Our target is a KaiC domain-containing protein from Thermoprotei.

Target sequence: MSGYHLYYETVPTGIEGLDTIIGGGFIRGRTYLISGETGTAKTLTALTFLIQGALKYGEPGIYISVDETYEQFVEGARRFGWDIEDLRARGLIEVLVPEMDIVERIREKDPTAIAKSLVVSIREYVAALNAQRLVIDPIAPLVSLDKDVQVLREYIRVLVMSIEREIGTTNIITTEIPSGSGAISRYGVEEFLATGVFIMGIAKARDGSFKRVMFVRKMRWSPVHPGIYEIEIIPKAGIVVKGQVKEPLVPVTYLPTL

Starting nanobody, numbered sequentially along the chain: EVKLVESGGGLVQPGGSLRLSCAASGSISDLFIVGWYRQTPGKQRDLVADISSSGRTLYGDSVKGRFTISRDNTKNTVYLQMNSLKPEDTAVYYCYGRRGGGGAYWGQGTQVTVSS

Modelled complex:
Amino acid sequence: MSGYHLYYETVPTGIEGLDTIIGGGFIRGRTYLISGETGTAKTLTALTFLIQGALKYGEPGIYISVDETYEQFVEGARRFGWDIEDLRARGLIEVLVPEMDIVERIREKDPTAIAKSLVVSIREYVAALNAQRLVIDPIAPLVSLDKDVQVLREYIRVLVMSIEREIGTTNIITTEIPSGSGAISRYGVEEFLATGVFIMGIAKARDGSFKRVMFVRKMRWSPVHPGIYEIEIIPKAGIVVKGQVKEPLVPVTYLPTL
Amino acid sequence: EVKLVESGGGLVQPGGSLRLSCAASGSISDLFIVGWYRQTPGKQRDLVADISSSGRTLYGDSVKGRFTISRDNTKNTVYLQMNSLKPEDTAVYYCYGRRGGGGAYWGQGTQVTVSS
């Protein structure tokens, strides 16, 4: 009798075309990784989840803007037909901008303590909005020193684990992959914390056209085979997942400036 | 049912300072976000600054470092300290408040003019 109450709840993503290919949606309370090179629509995909969650499914959301100022974020969203100021006024979305020197603070203090401080702020925002969705974009700032990478890995681990245990939102985290690296994540920890992994890209089809693609690489607890899907950007709708790409694709190669 | 009333606007020379105040008729502690927007003729209202109930702030890019927002729940008031004022800061400044579940409350606005 008690066993059937352990069934997990599926959350509709609000990303048109995605739910059917990932087994109905995200698992409530879990974290999903969107990775990719710059310009592959990671932020827009995460925003589609958050904004459509609020508008279509009555699930208010919190956006954590790590690398952009508030005005940069608002202007960027406006170009895709989303009025962040209106969404905030309606209590549907809230924006949290962490302190700009987060790397120095993590380096000079316990990364666990800094992550927990952010969790406290997220909890307050979640409680105020009755938010059910969270986006952290990107999950951590970019760093170049090896010692800073190890500190940021601990920060990321504590942050994601604490959000899932203490807050219970359904989450997207993003990470930017260096161009041409072929990596799955920036810090080598994000994909192990995530229940699902999506890799965004741009590829060339046989007919010479360029396509935006989403590679569904990992989906725990869902009977979904990995696959590459064409995506489209539609104003106000956001990211729309189209059909699976059946032909071979050629990744877009970086061209030197001379 | 929160009524917001601004004060402290006026004419000031470039480089000068002003302090705006916003008094609330209801308890300001019930508002998750309180802050200031400004509007120039023909444009939409833009965020100047806001502050959450926990003290987390957001600033517009053009005012960051020059303006400071604060809230005093015991005095039921929001303050905006504006330093190093520029002609571009000329606008009507609106006090703004919001509960977490939605619903925005706006003041009637106070004019700030930065002119030599």

Every structure and binding outcome we will see comes from computation, and none has been measured.

## Positions 56 and 101

We begin with R56→W + G101→R, in CDR2 and CDR3, and the result is a predicted gain. The old R56 rests against just the target's S121. Tryptophan spreads across target residues L96, V97, P98, L118, S121 and Y125, a largely nonpolar patch that should suit a broad aromatic ring. Meanwhile, R101 reaches the target's L129, where glycine only grazed the surface nearby.

The binder's F32 loses its contact with L129, and its G103 gives up a backbone hydrogen bond to the target's A89. We cannot divide the credit between the substitutions, and both go into the new parent.

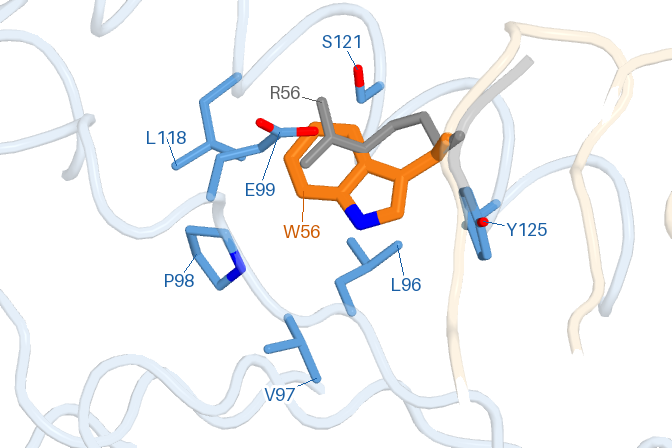
R56→W, with the old side chain in gray, the new one in orange, and target residues including L96, V97, P98, L118, S121 and Y125 in blue. The close-ups each come from a single predicted structure, whose polar contacts are dashed; only those that persist from model to model count as bonds in the text.

## Positions 54, 100 and 104

Next comes S54→F + G100→P + A104→H, which is predicted to bind much more weakly. In the parent, S54 of CDR2 hydrogen-bonds to the target's E124, while G100 and A104 of CDR3 hardly meet the target. The variant cannot be placed reliably, so we have no new contacts to explain the loss. We keep the parent.

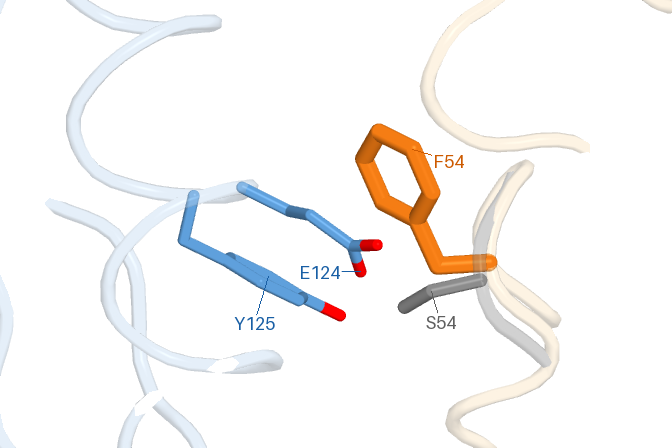
S54→F beside target residues E124 and Y125.

## Position 54

S54→F on its own gives a predicted loss. The ring lies against the target's E124 and Y125, but the serine's hydrogen bond is gone, and the binder's F32 shifts its contact from E124 to L129. In this setting, the new packing apparently does not repay the lost polar interaction. The parent stays.

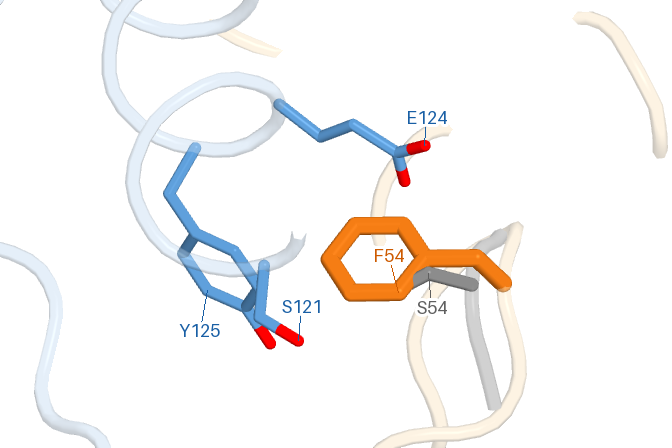
S54→F with target residues S121, E124 and Y125.

## Positions 33, 54 and 100

With I33→T + S54→F + G100→P, the nanobody is predicted to bind more tightly. F54 now reaches the target's A128 as well as E124 and Y125. P100 also settles against A128, which glycine only brushed, and the binder's R101 gains a hydrogen bond to that residue's backbone. In CDR1, F32 trades target E124 for E94 and L129, while position 33 remains at the fringe of the interface.

So the same phenylalanine fares differently in different company. Proline may stiffen CDR3 usefully, but it was also in the poorly scoring combination with H104, and neither it nor T33 is tested alone. All three substitutions are carried forward.

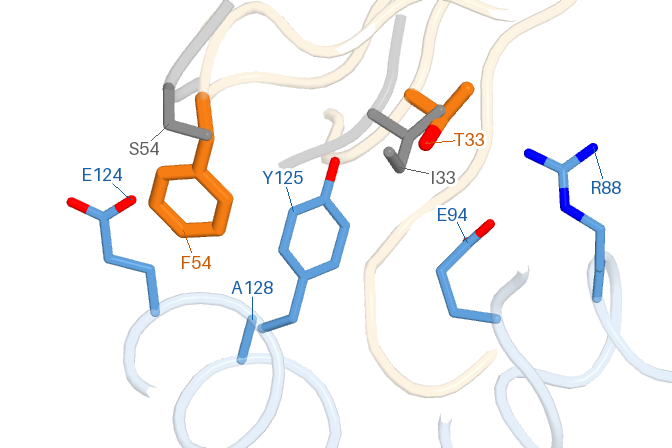
S54→F and I33→T with target residues R88, E94, E124, Y125 and A128.

## Positions 58, 96 and 98

L58→Y + Y96→T + R98→K brings a large predicted loss. In the parent, L58 of CDR2 sits against the target's Y70 and V97. R98 of CDR3 forms a salt bridge with target E94 and, despite the like charge, lies against target R88 and hydrogen-bonds to its backbone. The binder's Y96 makes no consistent contact.

Lysine keeps the charge but may be unable to reproduce arginine's hydrogen bonding. With three changes and no dependable model of the complex, that remains a guess, and we set the variant aside.

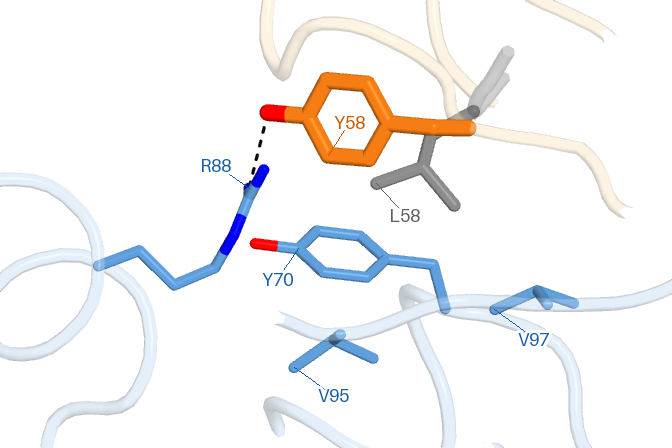
L58→Y among target residues Y70, R88, V95 and V97.

## Positions 58 and 101

For L58→R + R101→G, predicted binding drops sharply, and no trustworthy binding mode emerges. The first substitution puts a charge where leucine meets the target's Y70 and V97. The second removes the side chain of R101, which in the parent hydrogen-bonds to the backbone of target A127 and A128. Either could be costly, and neither is kept.

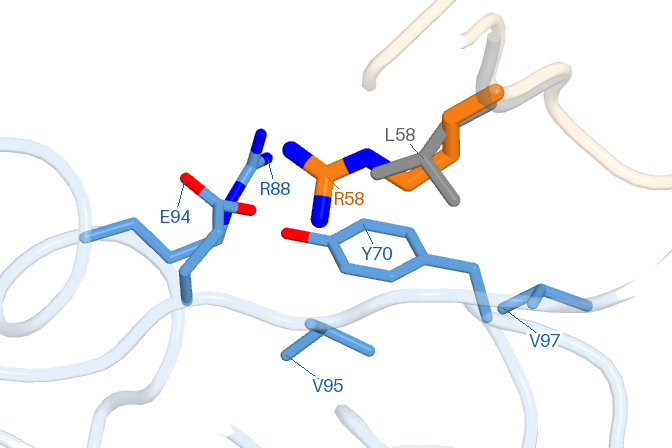
L58→R, with the variant overlaid on the parent's pose, near target residues Y70, R88, E94, V95 and V97.

## Position 101

The single substitution R101→F is predicted to bind far more weakly. There is no reliable complex to inspect, but this time we can assign the loss to one position. Phenylalanine offers bulk, yet its ring cannot donate hydrogen bonds to the backbone carbonyls of the target's A127 and A128. That suggests arginine's polar tip matters here, and the parent retains it.

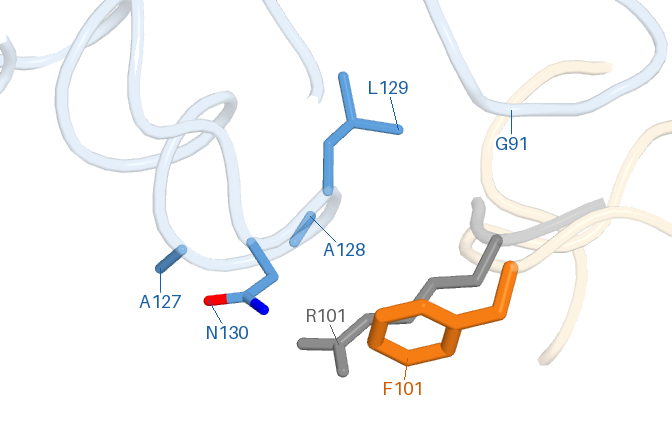
R101→F near target residues G91, A127, A128, L129 and N130.

## Position 32

Back in CDR1, F32→L yields a predicted gain. Phenylalanine touches the target's E94, Y125, A128 and L129, whereas leucine touches only Y125, so the contacts alone do not explain the improvement. Perhaps the smaller side chain leaves its neighbors more room: with L32 in place, the binder's R101 also lies against target L129 and N130. This variant becomes the parent.

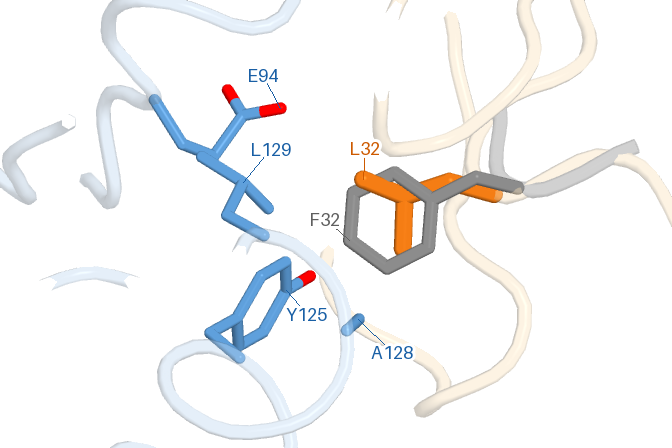
F32→L with target residues E94, Y125, A128 and L129.

## Positions 32 and 98

A large predicted loss follows L32→M + R98→G. Methionine replaces the leucine that meets the target's Y125, while glycine removes the side chain that pairs with target E94 and rests on R88. Losing that salt bridge looks like the more drastic change, although the variant has no credible docked structure and the two effects cannot be separated. We stay with the parent.

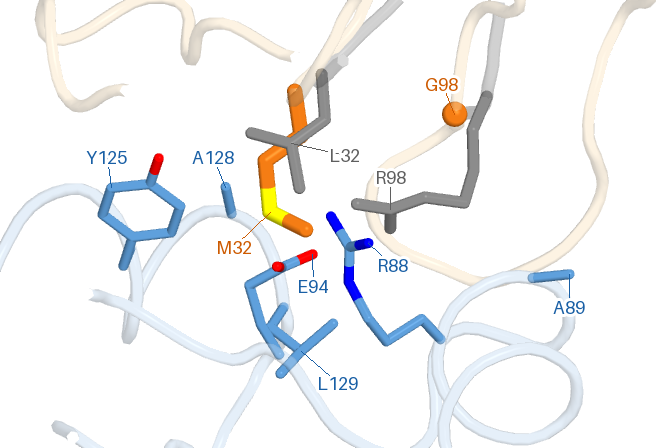
L32→M and R98→G near target residues R88, A89, E94, Y125, A128 and L129.

## Positions 28, 32 and 101

I28→L + L32→F + R101→G is predicted to bind much more weakly. Position 28, in CDR1, has no stable target contact before or after. F32 recovers its broad footprint on the target, but G101 merely skims target R90 and G91, giving up arginine's hydrogen bonds and packing. The binder's P100 also loses touch with target A128.

The result agrees with what we saw when positions 32 and 101 were changed singly, and the parent is unchanged.

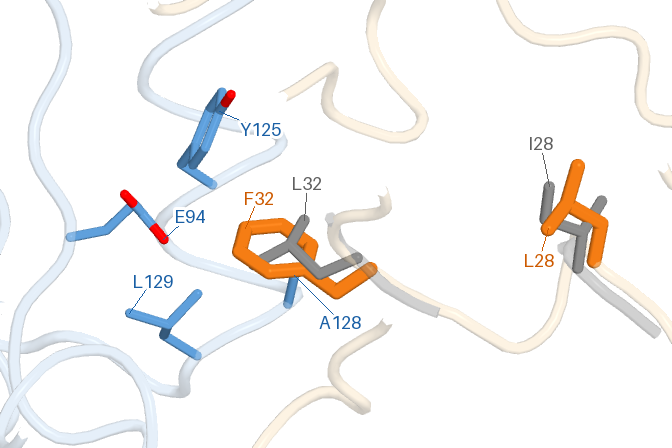
L32→F and I28→L, shown with target residues E94, Y125, A128 and L129.

## Positions 52, 54 and 103

Now take S52→N + F54→V + G103→F: again a large predicted loss. The parent's S52, in CDR2, touches and hydrogen-bonds to the target's Y125, while F54 covers E124, Y125 and A128. Asparagine may not fit where serine does, valine has less reach than the ring, and F103 adds bulk where glycine just grazes target A89. Without a reliable placement these are only possibilities. None of the three is adopted.

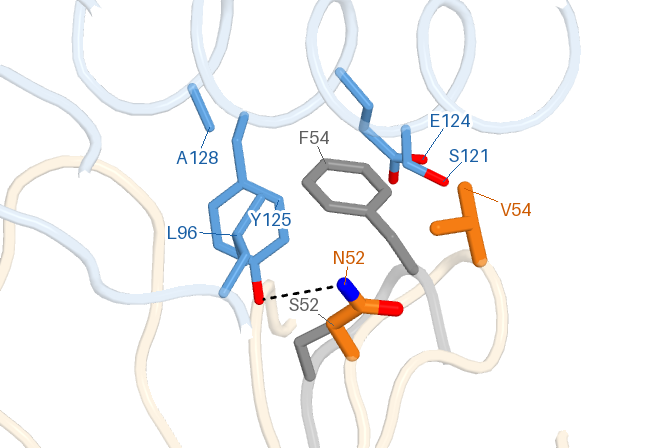
F54→V and S52→N near target residues L96, S121, E124, Y125 and A128.

## Positions 52, 54 and 58

S52→D + F54→S + L58→V changes three CDR2 residues, and predicted binding falls steeply. Aspartate brings a negative charge close to the target's Y125 and acidic E124. Serine removes the ring from that helix, and valine shortens the side chain that meets target Y70 and V97. The complex is again too uncertain to identify a cause, so the parent stands.

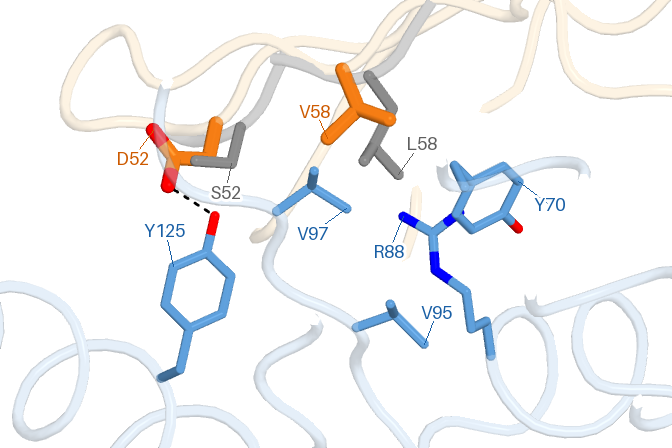
L58→V and S52→D with target residues Y70, R88, V95, V97 and Y125.

## Positions 32, 56 and 98

The outcome of L32→Y + W56→Y + R98→I is a large predicted loss. Y56 keeps only the target's L96 from tryptophan's wide patch and loses the hydrogen bond that W56 makes to S121. I98 scarcely reaches target R88 and A89, and the salt bridge to E94 is gone. The binder's S52 loses its hydrogen bond to target Y125, while F54 and P100 come off A128.

Y32 adds contacts with target A128 and L129, and the binder's A104 gains a backbone hydrogen bond to A89, but these apparently fall well short of compensating. We discard the variant.

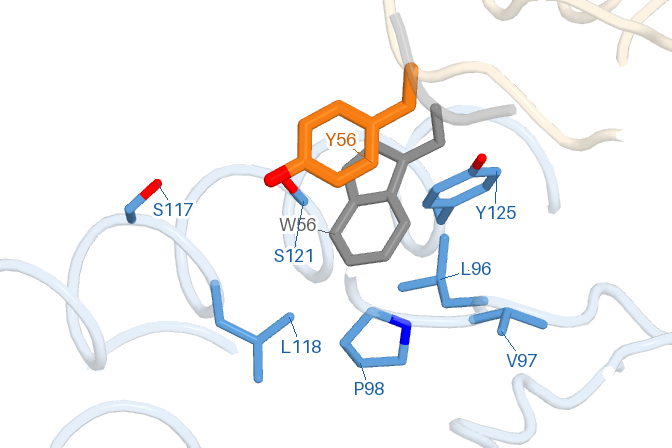
W56→Y with target residues L96, V97, P98, S117, L118, S121 and Y125.

## Positions 54 and 101

With F54→Y + R101→S, the binder is predicted to bind more weakly. Y54 still meets the target's E124 and Y125 but no longer A128. S101 only brushes target R90 and G91, and seems too short to make arginine's hydrogen bonds to A127 and A128. Both changes may contribute, and we keep neither.

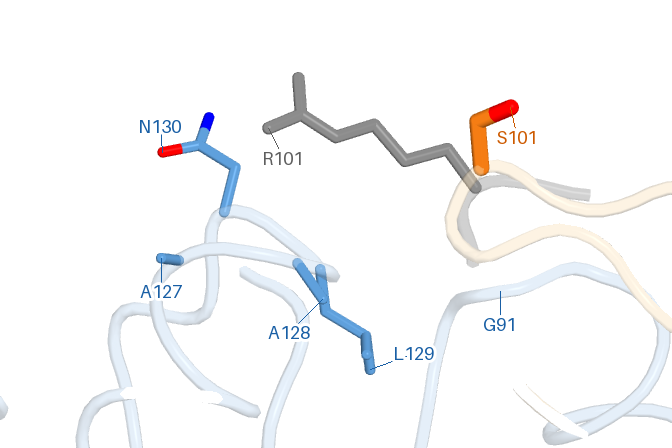
R101→S near target residues G91, A127, A128, L129 and N130.

## What this target wants

The best design carries F32→L + I33→T + S54→F + R56→W + G100→P + G101→R. It has a confidently modelled interface and is predicted to bind much more tightly than the starting nanobody.

Final sequence: EVKLVESGGGLVQPGGSLRLSCAASGSISDLLTVGWYRQTPGKQRDLVADISSFGWTLYGDSVKGRFTISRDNTKNTVYLQMNSLKPEDTAVYYCYGRRPRGGAYWGQGTQVTVSS

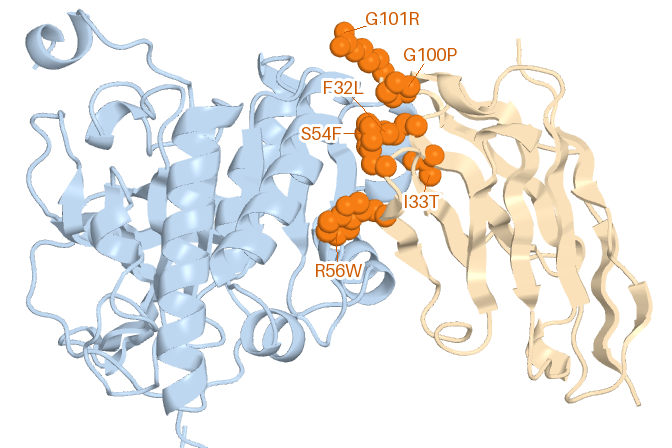
The final complex, with the target in pale blue, the binder in pale orange, and side chains that differ from the start as orange spheres.

In CDR2, the predictions favor a broad aromatic side chain, W56, on the target's patch of L96, V97, P98, L118, S121 and Y125. Beside it, the small polar S52 hydrogen-bonds to target Y125, and the nonpolar L58 meets Y70 and V97. F54 lies along the target helix at E124, Y125 and A128, but is favored only in combination, here with T33 and P100. In CDR1, leucine is preferred to phenylalanine at position 32.

In CDR3, the predictions favor two arginines: R98 to pair with target E94, and R101 to hydrogen-bond to the backbone of A127 and A128. The evidence is firmer for R101, since R98 is only ever replaced alongside other residues. The binder's D50 makes a salt bridge with target R88, and its framework residues Y37, L47 and D61 contact E85, Y70 and the T69/E71 pair, respectively. These four binder positions are never varied.

The predictions argue against replacing either arginine, shrinking W56, or disturbing S52 and L58, though much of that evidence comes from combined substitutions. They also warn against choosing a side chain simply because it touches more of the target.